# Shaping a nanobody against zebrafish Wdr83

The starting design is a 123-residue nanobody whose three binding loops, CDR1 to CDR3, rest mainly on surface loops of zebrafish WD repeat domain-containing protein 83 (Wdr83).

Target: MAFPQPRPQAPQLPQHLWRTVDCQQGAVRAVRFNADGNYLLTCGSDKSLKLWSVSRGTLLKTYSGHGYEVLDADGSYDNSQLCSCSSDKTVILWDVASGQVTRKLRGHAGKVNCVQFNEEATVMLSGSIDGTVRCWDTRSRRMEPIQILDESQDGISSLKVSEHELLTGSVDGRVRRYDLRMGQLQVDYIGSPITCVCFSRDGQCTLSSSLDSTVRLLDKSTGEMLGEYSGHVNKGYKLDCCLTDKDTHVLSCSEDGHVYYWDLVEGSLTLKLPVGKAVVQSLSFHPTEPRLLTSMEGRVQVWGAEPEDAAENES

Starting binder: QVQLVETGGGLVQPGGSLRLSCTASGFTFSEYWMNWVRQAPGKGLEWLSGISYSGGSTSYADSVKGRFTISRDNAKNTLYLQMNSLQPDDTAVYFCARSEIYGDSHLGYFDYWGQGTQVTVSS

This is the structural model for those sequences.
């Protein structure tokens, strides 16, 4: 028997509460870091989108213009623009600094569940319960989508863009990956309504969550299932999942008021983070640091890997 | 005002078939998951089946799987339940029920219910 191995150095997992923000937006349907992780967006059932400083926990701006709940939002890489989508069936492009609506885009026949810029912020992509993904040119005066993807047999719940690829999750139980340059489509059949999709940080895997209370990791190129993570509750809500900043752990929201962490490789539960006593509906992981946002009802919480005061002790 | 009205119940012999309908009004039908639930005499509510926005996903309780088929026609704002191979223990009041947008589940948070339609399976 070898010597006791060194205990794994504590994975830098956000488990220490740094901040609670009562957003005053009704229920917060989605919480998102911006591209550099210094700001966060909150999508309110009160029809508002709000931008906050992560470090100070202070409200910077409120964006009003949607006619019903805001369901998702994204910030452009240069922090100049925001996009949002809503139960009002629209996608809005905002100018960050002025707070003005640049475009209000109609065409979806149902609620718009998800929206994201491509990396260059030249295109917005939106997914709706109408079963379509629509691509919108951010620089054109045209109000028509430049492309409509209608392969899904039911609503789109989640989408993510990475380089030239679009990943979508549908209520029809399928994860679809589009190569937007080559016009190719790969379909992975999960068999239960999908609630969230994302890419691994290294771009080699896809992650999906579904209403069978299971998160699955697939090899992007082959479609082979590499991991399966369960023990949480996801039976009736569009809950988020993600990977940590270094692809060490899988996270999922849960209806039981926790965020679950699993070791990516071993599949074992590492941490069951108590957020509260209601559904944890949304989460977002910092692009480069072990920092997590959660939303539960009207509350957003910021979590760090160490007690907050450790960094502030230096003069 | 949200309304759900079930029709198509009645008396049927064992082994027979019935088709239930639920007509929806007062809301945008295609924006909701829809469900069938039944209540046998002296029993609690039993969820039977659910269907997603445009029918891309359906689910069934084990007690009816293979015998019942849920469907919807969003152009007609109507939910259906085709019931085959009916037996006396299928005798119940059958309800259609709407799931909230973010609260879908088998026994989840149904916010509106119909009045129900009686199905009686008897020789």

All structures and binding outcomes here are computed predictions, with no measurements behind them. Numbering is sequential along each chain, not by an antibody scheme.

CDR2 gathers hydrogen bonds around target Asp154. Binder Trp33 covers target Val171, Pro193 and Leu211, while CDR3 reaches target Tyr237 and Lys238. Each variant mutates the parent, the best binder so far, which stays unless beaten.

1. Q: Binder Tyr53 lies against target Ile129, Asp154 and Val171, Gly56's backbone bonds to target Asp154, and Gly103 grazes target Gly236 and Tyr237. Suppose Y53S/G56T/G103W were present. Would the predicted binder be poorer?

A: Yes, far poorer. No reliable pose emerges, so contacts cannot explain the loss.

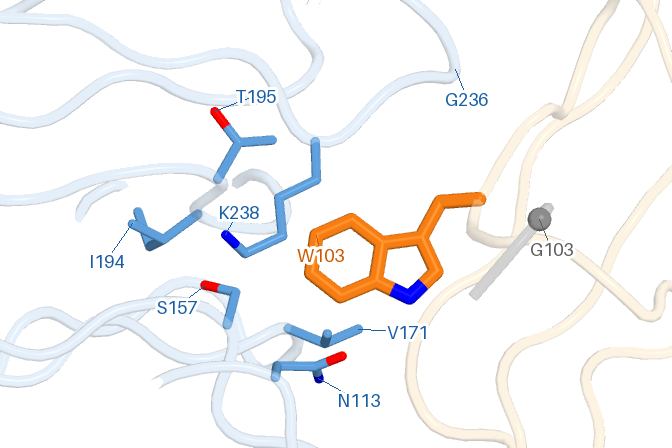
G103W near target Val171 and Thr195, with the parent overlaid on the new pose (old side chain gray, new orange, target blue). Dashes in these pictures mark polar contacts in a single prediction; some don't hold up in repeat predictions, and the text doesn't count them.

2. Q: Binder Glu31 pairs with target Lys89 and touches Ile129; binder Glu100 and Ile101 lack steady contacts. Is E31T/E100D/I101W predicted to bind better, worse or the same?

A: Worse. Thr31 keeps target Ile129, Asp100 pairs with target Lys111, and Trp101 meets target Leu71, Asn113 and Ile129. These gains may not repay the lost salt bridge.

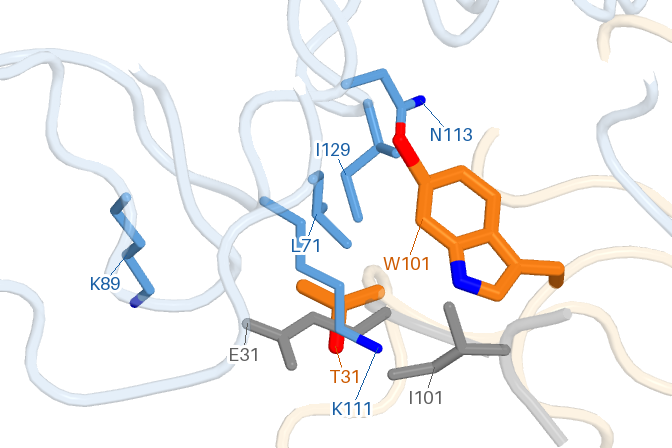
I101W and E31T with target Leu71, Lys89 and Ile129.

3. Q: Binder Gly56 holds target Asp154 through its backbone alone. Is predicted binding lower or higher after G56S?

A: Slightly higher, making this the parent. Ser56 adds a hydrogen bond to target Asp154 and touches Asp172, although binder Gly55 loses its bond. A small hydroxyl probably suits this acidic patch.

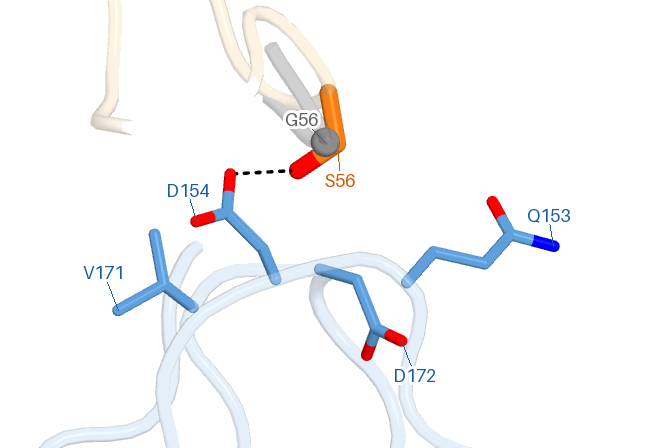
G56S with target Asp154 and Asp172.

4. Q: Binder Glu31 pairs with target Lys89, Ser56 bonds to target Asp154, and Ser99 has no steady partner. Does E31T/S56G/S99D raise, lower or preserve predicted binding?

A: It lowers it greatly. The binder cannot be placed with confidence, leaving the cause unclear.

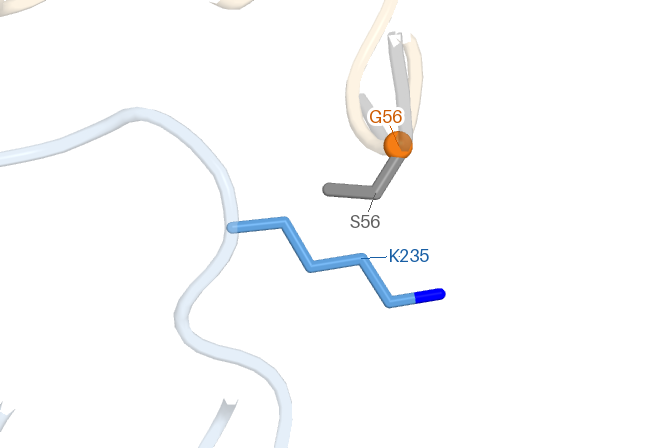
S56G near target Lys235, with the parent overlaid on the new pose.

5. Q: Binder Glu31 and Ser56 engage target Lys89 and Asp154, while binder His106 makes no lasting contact. How does E31T/S56G/H106Y fare in prediction?

A: Far worse. Thr31 touches target Ile129, Gly56 keeps only its backbone bond, and Tyr106 finds no partner. Losing both the salt bridge and the hydroxyl may be responsible.

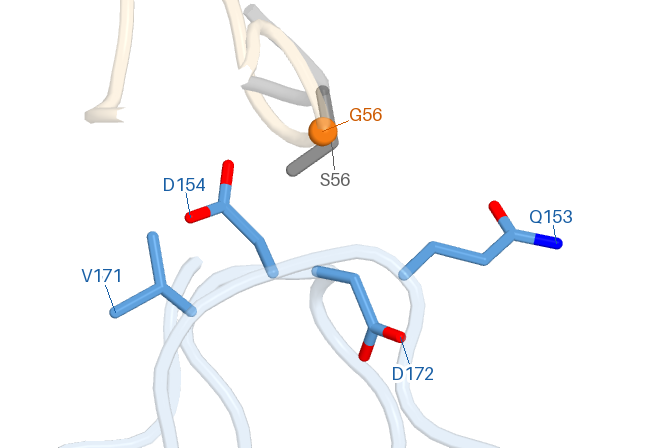
S56G with target Asp154 and Asp172.

6. Q: Binder Glu31 pairs with target Lys89, Tyr53 covers target Ile129, Asp154 and Val171, Ser54 bonds to target Gln153 and Asp154, and Ser57 to target Val171. Suppose E31T/Y53S/S54G/S57Y were present. Would predicted binding suffer?

A: No, it improves slightly, and all four carry forward. Thr31 nestles against target Ala109, Gly110, Ile129 and Asp130. Binder Ser53 and the Gly54 and Gly55 backbones bond to target Asp154, and Tyr57 rests on target Pro193. Smaller residues may fit around the aspartate more closely, though no mutation is isolated.

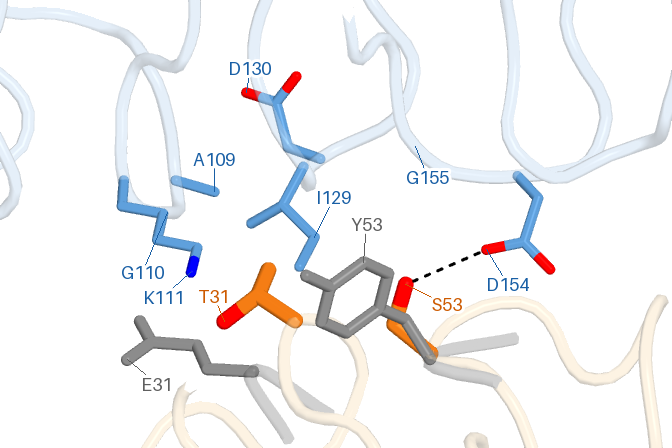
E31T and Y53S with target Ala109, Ile129 and Asp154.

7. Q: Binder Thr31 sits against target Ala109, Gly110, Ile129 and Asp130, Glu100 has a backbone bond to target Lys111, and Ile101 skims target Gly236. Is T31E/E100G/I101W predicted to be better, worse or the same?

A: Much worse. Glu31 regains target Lys89 and Trp101 reaches target Val171 and Leu211, but Gly100 loses contact. Reduced packing at position 31 and a floppier CDR3 could both contribute.

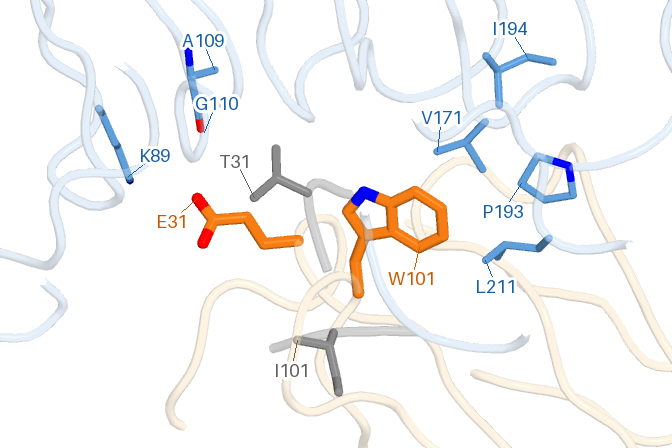
I101W and T31E with target Lys89, Val171 and Leu211.

8. Q: Binder Ser30 in CDR1 and Gly103 in CDR3 have no steady contacts. Is predicted binding lower or higher after S30R/G103W?

A: Higher, and both are kept. Arg30 only brushes target Ala109 and Asp130, and Trp103 grazes target Gly236. Such light contacts do not explain the gain.

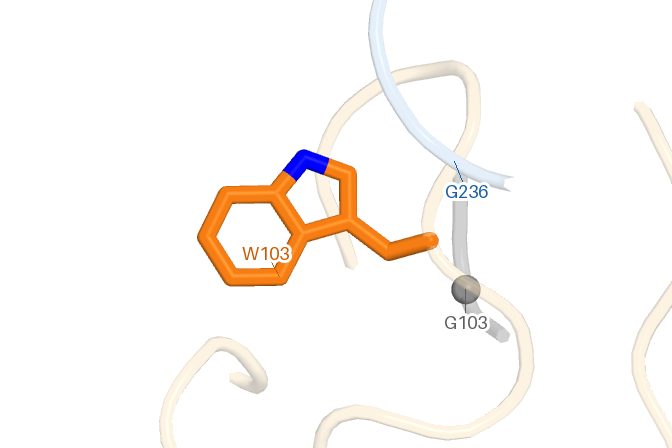
G103W with target Gly236.

9. Q: Binder Arg30 and Trp103 touch the target lightly, while Ile101 leans on target Ile129. Does R30S/I101W/W103G raise, lower or preserve predicted binding?

A: It lowers it slightly. Trp101 meets target Val171 and Lys238, but binder Ser30 and Gly103 lack partners. Undoing the previous gain may be explanation enough.

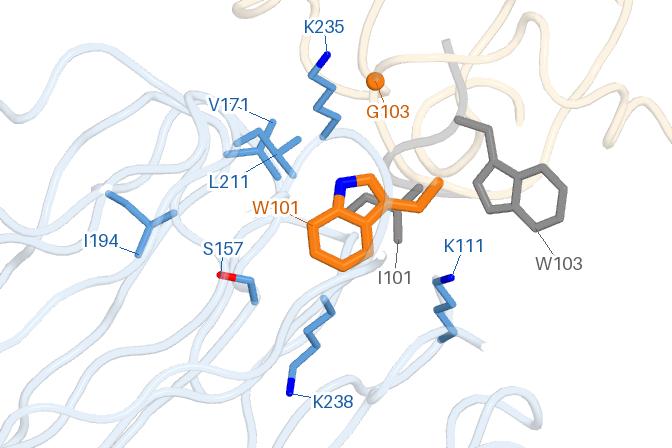
I101W and W103G with target Val171 and Lys238.

10. Q: Binder Tyr109 now has no stable contact. How does Y109R fare against the parent in prediction?

A: About equally. Arg109 approaches the like charge of target Arg29, apparently at little net cost.

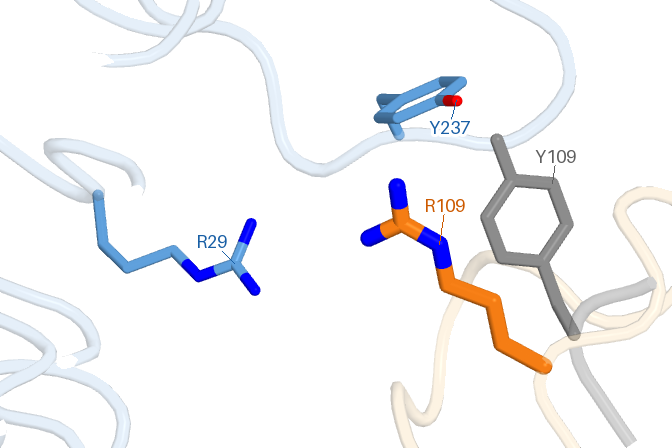
Y109R with target Arg29 and Tyr237.

11. Q: Binder Glu100 pairs with target Lys111, Tyr109 is free, and Tyr102 contacts target Val171, Ile194, Thr195, Tyr237 and Lys238. Suppose E100P/Y102E/Y109S were present. Would the predicted binder be poorer?

A: No, about as good. Pro100 hardly touches and Ser109 stays free. Glu102 takes over the salt bridge to target Lys111, while Trp103 settles on target Ser157, Val171 and Pro193, so the exchanges may balance.

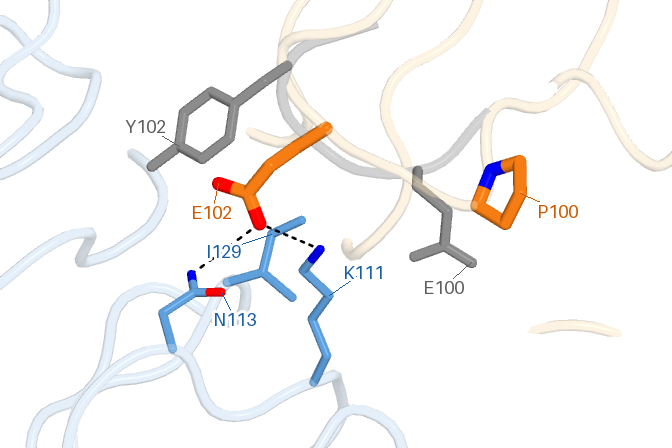
Y102E and E100P near target Lys111 and Asn113, with the parent overlaid on the new pose.

12. Q: Binder Ser56 bonds to target Asp154 and touches Asp172. Is S56T predicted to be better, worse or the same?

A: About the same. Thr56 keeps those contacts and adds target Gln153. The shared hydroxyl probably matters more than the extra methyl.

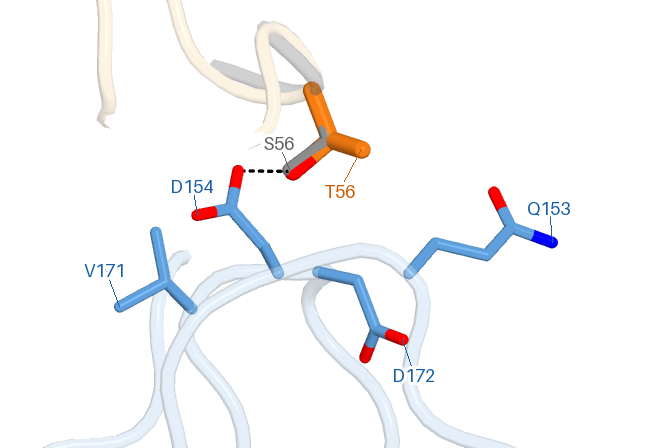
S56T with target Gln153, Asp154 and Asp172.

13. Q: Binder Tyr102 lies among target Val171, Thr195, Tyr237 and Lys238, and Asp104 grazes target Lys235. Is predicted binding lower or higher after Y102E/D104E?

A: Higher, giving a new parent. Glu102 forms a salt bridge with target Lys111, Glu104 meets target Tyr237, and binder Trp103 occupies much of the tyrosine's former site. Charge pairing plus aromatic packing may help, but Y102E brings no net gain in variant 11, so context seems to matter.

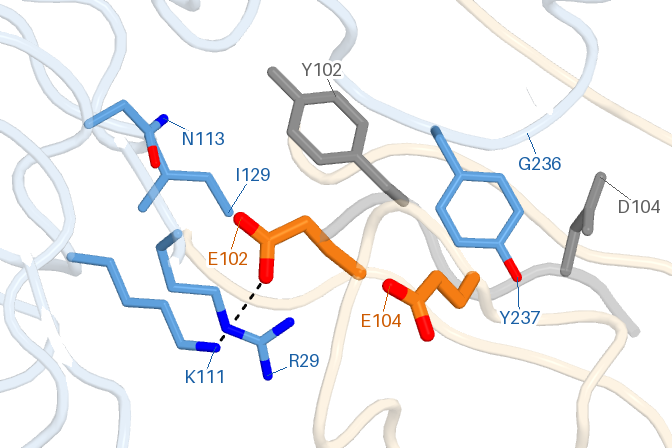
Y102E and D104E near target Lys111 and Tyr237, with the parent overlaid on the new pose.

14. Q: Binder Ser56 bonds to target Asp154 and Val171, and Leu107 skims target Tyr237. Does S56T/L107Y raise, lower or preserve predicted binding?

A: It preserves it. Thr56 still bonds to target Asp154, and Tyr107 has no steady contact, suggesting a peripheral position.

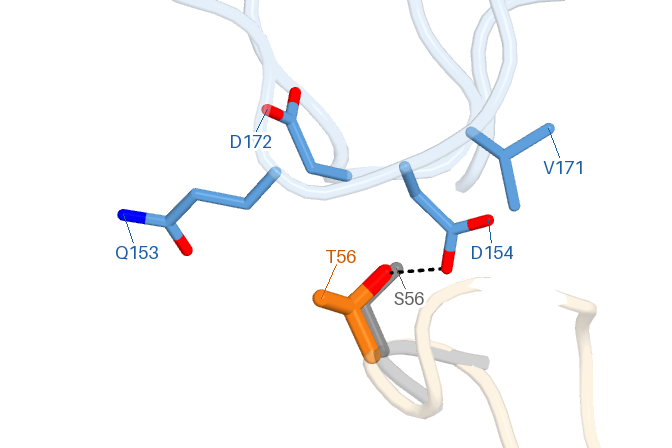
S56T with target Asp154 and Val171.

15. Q: Binder Trp103 spans target Ser157, Val171, Thr195, Leu211, Tyr237 and Lys238, and Glu104 touches target Tyr237. How does W103T/E104V fare in prediction?

A: About equally. Thr103 bonds to the backbone of target Gly236, and Val104 is free. New contacts from binder Ile101 to target Tyr237 and binder Glu102 to target Asn113 may offset the lost ring.

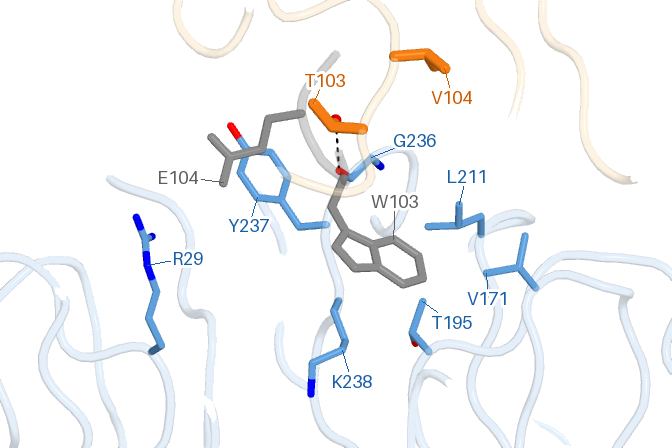
W103T and E104V with target Val171, Gly236 and Tyr237.

16. Q: Binder Thr28 brushes target Ala109. Suppose T28I were present. Would predicted binding weaken?

A: No, it stays about level. Ile28 makes the same glancing contact, so polarity here probably matters little.

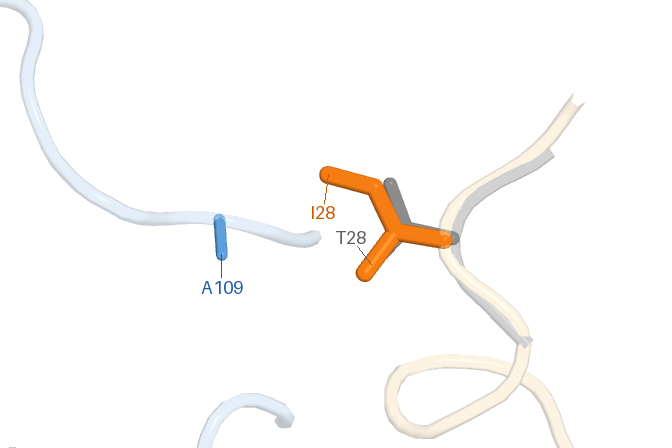
T28I with target Ala109.

17. Q: Binder Ser105 in CDR3 lacks a steady partner. Is S105M predicted to be better, worse or the same?

A: Essentially the same, probably because Met105 also stays clear of the target.

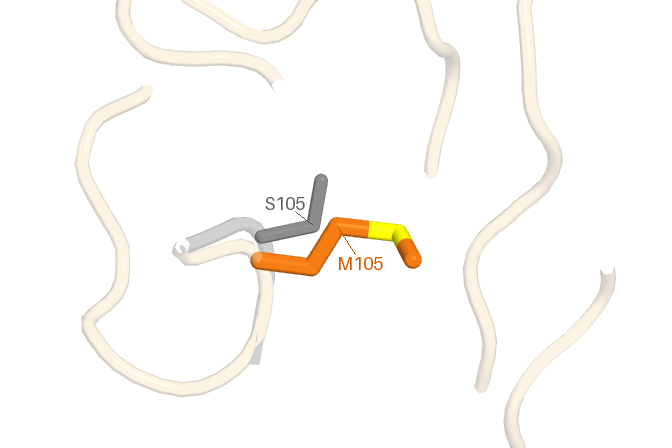
S105M, with no target residue close enough to draw.

The best design is variant 13, predicted to bind far better than the start, with a confidently modelled interface. It carries S30R/E31T/Y53S/S54G/G56S/S57Y/Y102E/G103W/D104E.

Final binder: QVQLVETGGGLVQPGGSLRLSCTASGFTFRTYWMNWVRQAPGKGLEWLSGISSGGSYTSYADSVKGRFTISRDNAKNTLYLQMNSLQPDDTAVYFCARSEIEWESHLGYFDYWGQGTQVTVSS

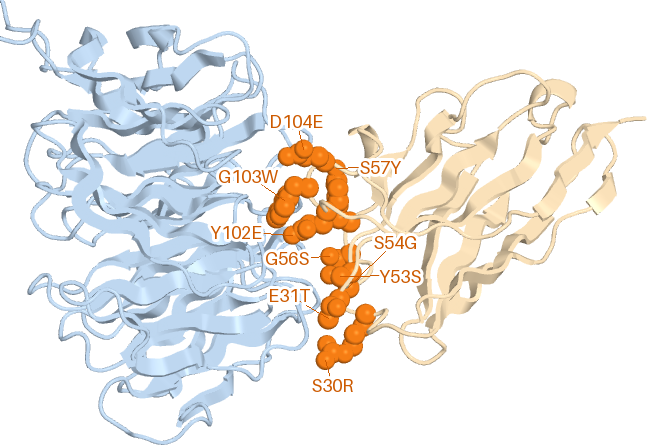
The final complex, with target pale blue, binder pale orange and side chains changed from the start as orange spheres.

Against this target, the predictions favor small residues at binder positions 52 to 56, surrounding target Asp154 with hydroxyl and backbone hydrogen bonds; serine or threonine serves at 56. Alongside them, aromatic Trp33 and Tyr57 cover target Val171, Pro193 and Leu211. Compact Thr31 fits against target Ala109 and Gly110, although it features in a gain only together with the remodelled CDR2.

In CDR3, they favor holding target Lys111 through a backbone bond at 100 and an acid at 102. Tryptophan at 103 covers the surface around target Thr195, though a threonine variant does about as well. The substitutions tried at binder positions 28, 105, 107 and 109 offer little. Combinations that restore Gly56 or introduce Trp101 are best avoided: all lower predicted binding, although neither mutation is tested alone against its parent.